The target is a thioesterase from Myxococcota.

Target sequence: MNPPVLHVHPVTIVESHLDTFGHVNNATYLRLFEEARWELLTAGGFGLREIQASGTGPVILEAHVRYRRELKNREQATIETSLIEYRGKIGRLRQVMKNAEGLVACDAEFVLALWDLKQRKLLAPTPAWLSLFEPRSP

Starting minibinder sequence: MRLLDMDEFAERADEILRELRREFGLENFVYELHIYYDPDNPEAAVADIYVSRLGKPPILYIRIRADGEISEKRNLR

Every structure and binding effect described here is computed rather than measured.

## Candidate 1: I35P

Relative to the parent sequence, here the starting design, I35P is predicted to bind far worse. Ile35, in the binder's first strand, makes a backbone hydrogen bond with target Ala63. Proline has no amide hydrogen and fits strands poorly, which may explain why no reliable binding arrangement emerges.

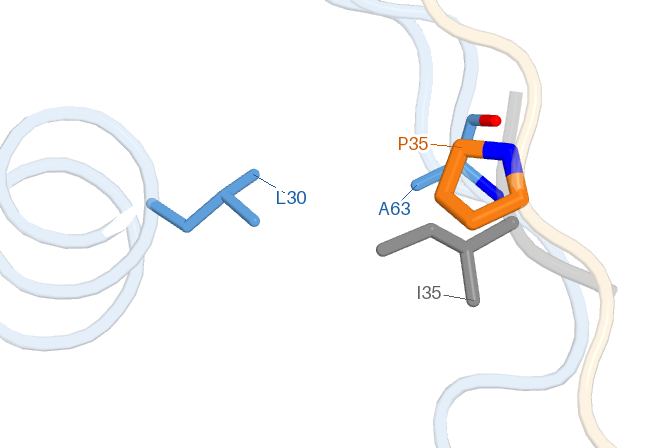
I35P near target Leu30 and Ala63, with the old side chain gray, the new one orange and target residues blue. Here and below, any dashes link polar atoms that lie close in one sampled model; the text goes by what most predictions agree on, which may be fewer bonds.

## Candidate 2: L54Y

L54Y has essentially no predicted effect on binding. Neither leucine nor tyrosine makes a lasting contact with the target from this binder loop, and the parent sequence stands.

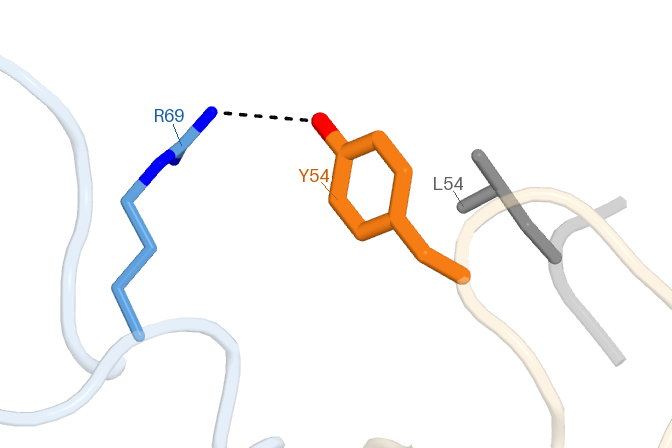
L54Y with target Arg69.

## Candidate 3: E32K

The sequence containing E32K is expected to bind more loosely and is set aside. Both side chains lie against target Arg66 from the first strand, but lysine puts a positive charge beside another, a likely penalty. Binder His34 also loses its hydrogen bond to target His64, and new contacts by binder Arg21 and Leu26 do not compensate.

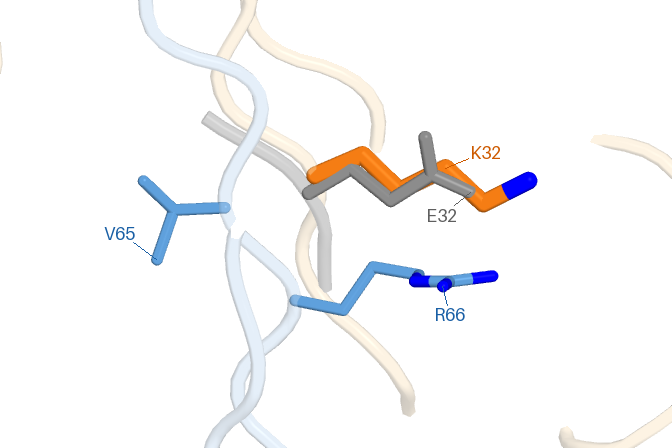
E32K beside target Val65 and Arg66.

## Candidate 4: A10R+Y31W+L33Y+Y36L

Compared with the parent sequence, A10R+Y31W+L33Y+Y36L is predicted to bind far worse. Originally, Ala10 in the binder's helix touches target Ala27, binder Tyr31 and Leu33 pair with the backbone of target Tyr67 and Val65, and binder Tyr36 rests on target Glu62 and His64. The mutant cannot be placed with confidence. Three enlarged side chains may crowd the interface, but no single mutation can be blamed.

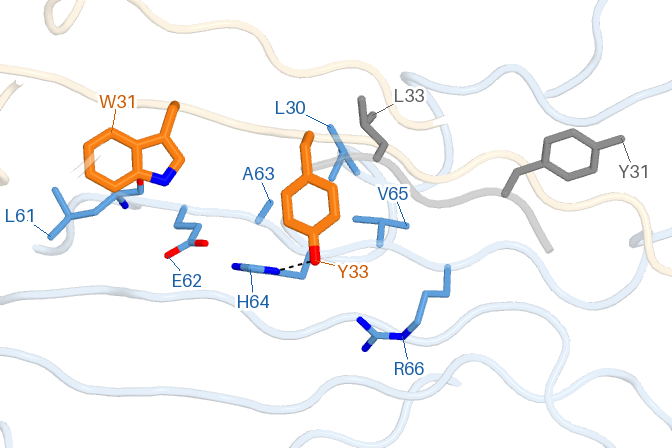
L33Y and Y31W along target residues Leu61 to Arg66.

## Candidate 5: L26Y+E32F+Y37R+D40L

Introducing L26Y+E32F+Y37R+D40L impairs predicted binding, and the binder docks differently. Its loop residue 26 moves from target Glu70 to Leu61 and Glu62, and its residue 32 from target Arg66 to Ala63. Binder Arg37 lacks the backbone bond that Tyr37 makes with target Leu61, while binder Leu40 makes no lasting contact. Disturbed strand pairing is a plausible cause.

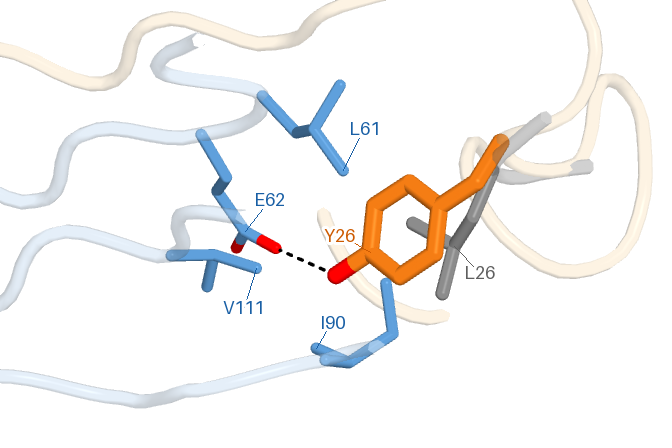
L26Y near target Leu61 and Glu62, with the old binder overlaid on the new pose.

## Candidate 6: D14H+L17Y+L33V+I35Y

The sequence containing D14H+L17Y+L33V+I35Y is predicted to bind about as tightly as before. In the binder's helix, His14 keeps aspartate's contacts with target Asn25 and Asn26 and adds a hydrogen bond to target Asp19. Binder Tyr17 still touches target Tyr67 but leaves Asn26. Binder Val33 and Tyr35 retain their backbone bonds and add packing, the former on target Tyr67, the latter on target Leu30 and Ala63. The binder shifts, the extra contacts bring no net gain, and the mutations are not kept.

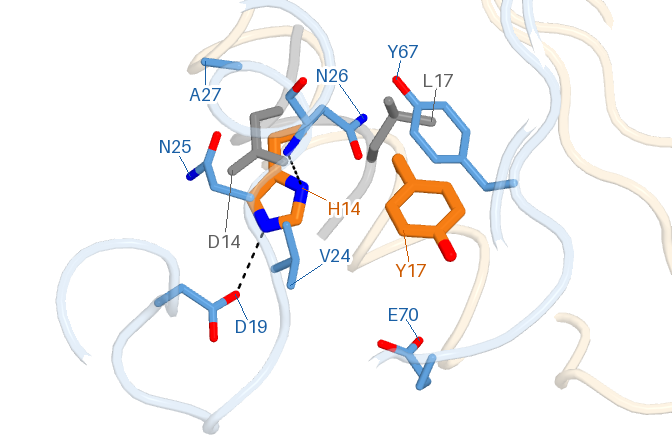
D14H and L17Y among target Asp19, Asn25, Asn26 and Tyr67.

## Candidate 7: P39E

Relative to the parent sequence, P39E is expected to bind far worse. Pro39, in the loop after the binder's first strand, sits against target Leu61 and Trp115. Glutamate loses these contacts, and the binder adopts another pose. A compact, rigid ring probably suits this hydrophobic patch better than a flexible, charged chain.

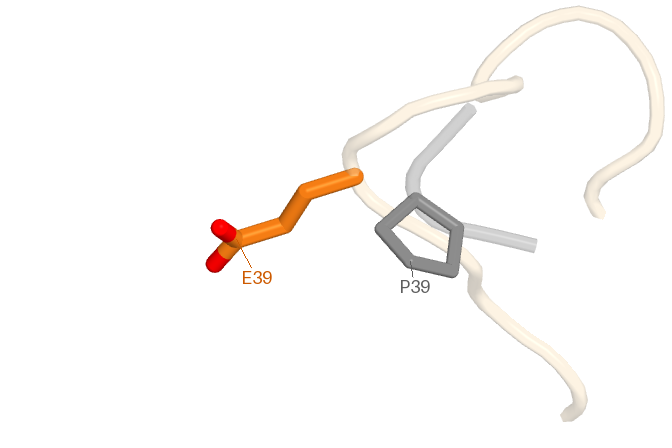
P39E, with the old binder overlaid on the new pose.

## Candidate 8: Y31K

In this binder, Y31K improves predicted binding, and it joins the parent sequence. Lysine preserves the strand's backbone bond to target Tyr67, while binder Ala10 gains contact with target Leu30. The helix may seat better, although lysine itself makes no new contact that explains the gain.

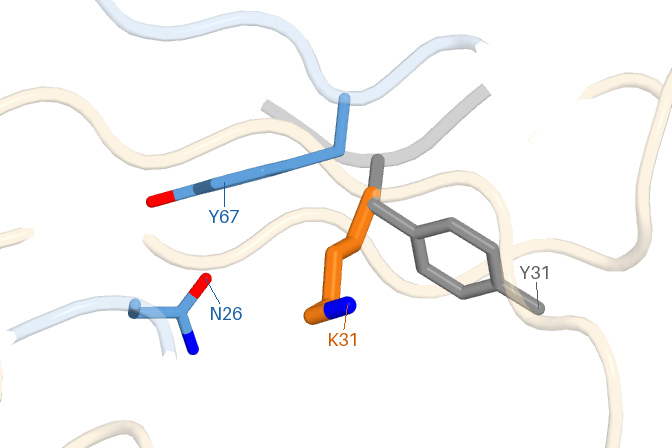
Y31K near target Asn26 and Tyr67.

## Candidate 9: M1L+A13Y+L17K+I35V

The sequence containing M1L+A13Y+L17K+I35V is predicted to bind much more loosely than its Y31K parent. Binder residue 1 stays off the interface, and residue 17 still only grazes target Asn26. Tyr13 in the binder's helix gains a hydrogen bond to target Asn26 and packing against Asn26 and Tyr67. However, binder Val35 keeps only the backbone bond to target Ala63, losing isoleucine's packing, and binder Tyr36 leaves target His64. Poorer packing along the strand may outweigh the gains, though the mutations are not tested separately.

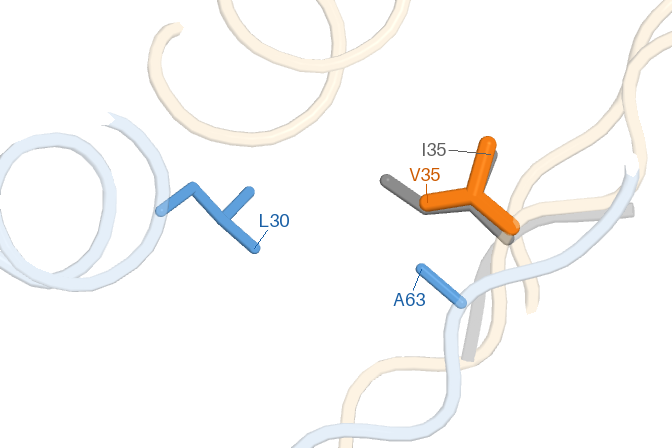
I35V beside target Leu30 and Ala63.

## Candidate 10: D14W+K31R+L33N+P39N

Against the parent sequence, D14W+K31R+L33N+P39N is predicted to bind worse. Binder Asp14 hydrogen-bonds to target Asn26 and the backbone of Asn26 and Ala27, whereas tryptophan, in a different pose, meets target His64. Binder residue 31 leaves target Tyr67 to pair with Leu61 and Ala63 and form a salt bridge with Glu62. Binder Asn33 pairs with target Ala63 as well as Val65, and binder Asn39 loses proline's contacts. Removing anchors in both helix and loop may let the strand slip.

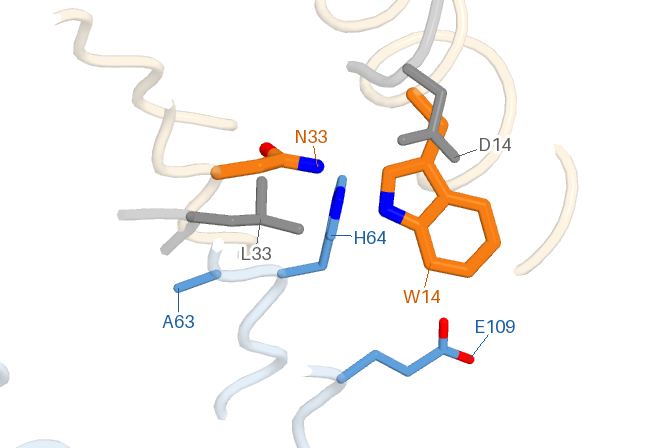
D14W and L33N near target Ala63 and His64, with the old binder overlaid on the new pose.

## Candidate 11: R2H+L3Q+R18Q+L33I

Introducing R2H+L3Q+R18Q+L33I weakens computed binding. Binder residues 2 and 3 remain away from the target, and its helix residue 18 loses a glancing contact with target Asn25. Binder Ile33 keeps the backbone bond to target Val65 and adds packing on Tyr67, but binder Ala10 parts from target Leu30. That loss may matter, although its cause is not isolated.

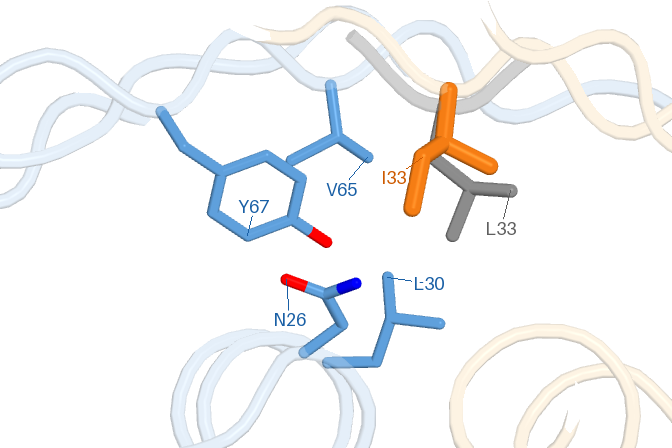
L33I among target Asn26, Leu30, Val65 and Tyr67.

## Candidate 12: D40E

The sequence containing D40E is expected to bind more tightly and becomes the parent sequence. Aspartate in this binder loop makes no lasting contact, whereas glutamate lies against target Trp115, presumably because its extra methylene provides the reach. Elsewhere, binder Arg21 gains a salt bridge with target Asp19, and binder Leu26 meets target Phe21.

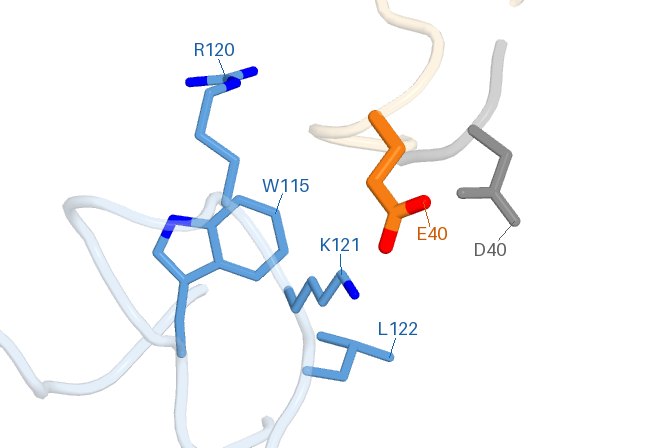
D40E near target Trp115, Arg120, Lys121 and Leu122.

## Candidate 13: Y36H

Relative to the parent sequence, now carrying Y31K+D40E, Y36H is predicted to bind worse. Binder Tyr36 lies across target Glu62 and His64, while histidine merely brushes target Leu61 and Glu62. The smaller, more polar ring apparently covers this face of the strand less well.

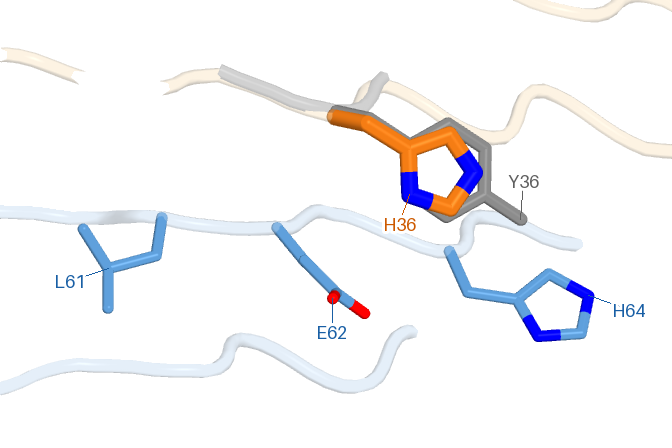
Y36H beside target Leu61, Glu62 and His64.

## Candidate 14: L26Y

On its own, L26Y leaves predicted binding about the same. Tyrosine maintains the binder loop's contact with target Phe21 and adds packing and a hydrogen bond to target His23. The contacts do not explain why no benefit follows, and leucine stays.

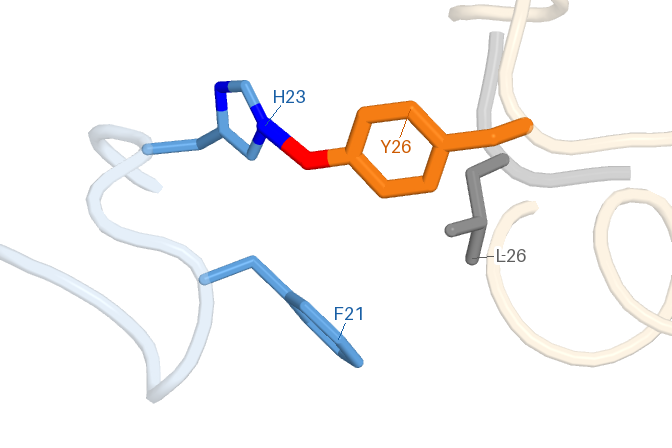
L26Y beside target Phe21 and His23.

## Candidate 15: L33W

The sequence containing L33W is predicted to bind far more loosely. Tryptophan retains the backbone bond to target Val65, touches target Asn26 and Tyr67, and hydrogen-bonds to the latter. Despite further gains by binder Asp14 and Glu32, binder Ala10, Asp14 and Tyr36 lose their packing on target Leu30, Asn25 and His64, respectively. The bulky ring probably makes its own contacts at the expense of the surrounding fit.

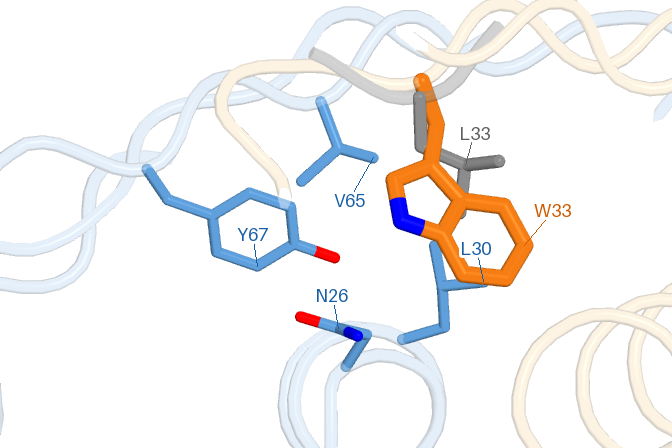
L33W among target Asn26, Leu30, Val65 and Tyr67.

## Candidate 16: R2K+D7N+V30I+I64L

Compared with the parent sequence, R2K+D7N+V30I+I64L is predicted to bind better, and all four mutations are kept. Asp7 in the binder's helix lies near the similarly charged target Glu34, and asparagine replaces that repulsion with a hydrogen bond. Binder Ile30 touches target Asn26 and Tyr67 as valine does, while binder residues 2 and 64 stay off the interface. D7N offers a chemical explanation, but its contribution cannot be separated from the others.

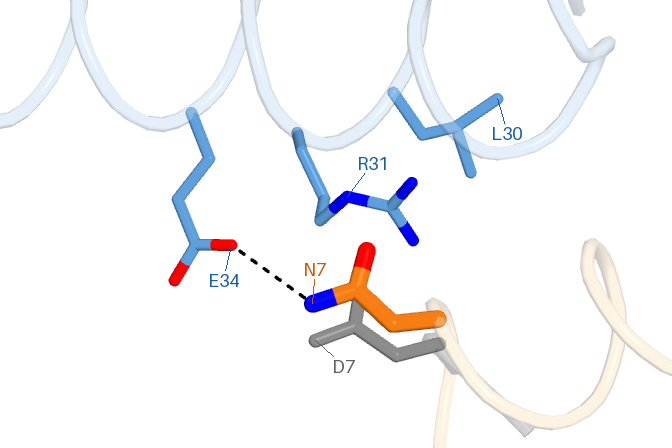
D7N near target Leu30, Arg31 and Glu34.

## The resulting design

The best design carries R2K+D7N+V30I+Y31K+D40E+I64L and is predicted to bind far better than the starting sequence, with a confidently modelled interface.

Final sequence: MKLLDMNEFAERADEILRELRREFGLENFIKELHIYYDPENPEAAVADIYVSRLGKPPILYIRLRADGEISEKRNLR

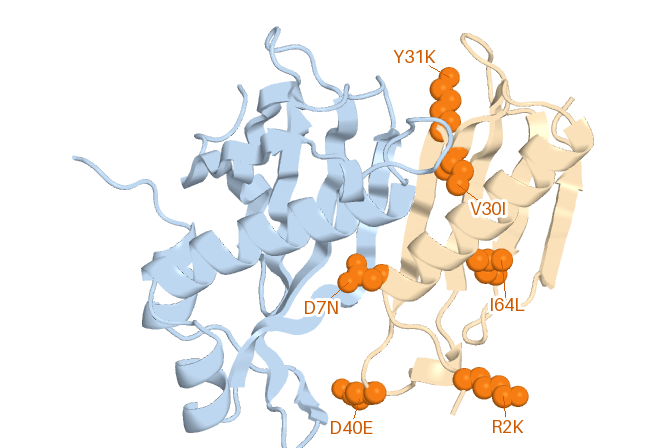
The final complex, with the target pale blue, the binder pale orange and side chains that differ from the start as orange spheres.

The predictions favor a binder strand whose residues 31, 33, 35 and 37 pair with the backbone of target Tyr67, Val65, Ala63 and Leu61. Along that strand, they prefer lysine to tyrosine at 31, leucine to tryptophan at 33, glutamate to lysine at 32 beside target Arg66, and tyrosine to histidine at 36 over target Glu62 and His64. In the following loop, they favor Pro39 and Glu40 against target Trp115.

In the binder's helix, the favored design has a small Ala10 against target Ala27 and Leu30, a hydrogen-bonding Asp14 at target Asn26, and a neutral Asn7 beside target Glu34, although these positions are varied only in combination. The changes to avoid are proline within the pairing strand, a very bulky residue at 33, loss of the loop proline, and like charges facing each other. Added contacts alone do not ensure better predicted binding, especially when they displace existing ones.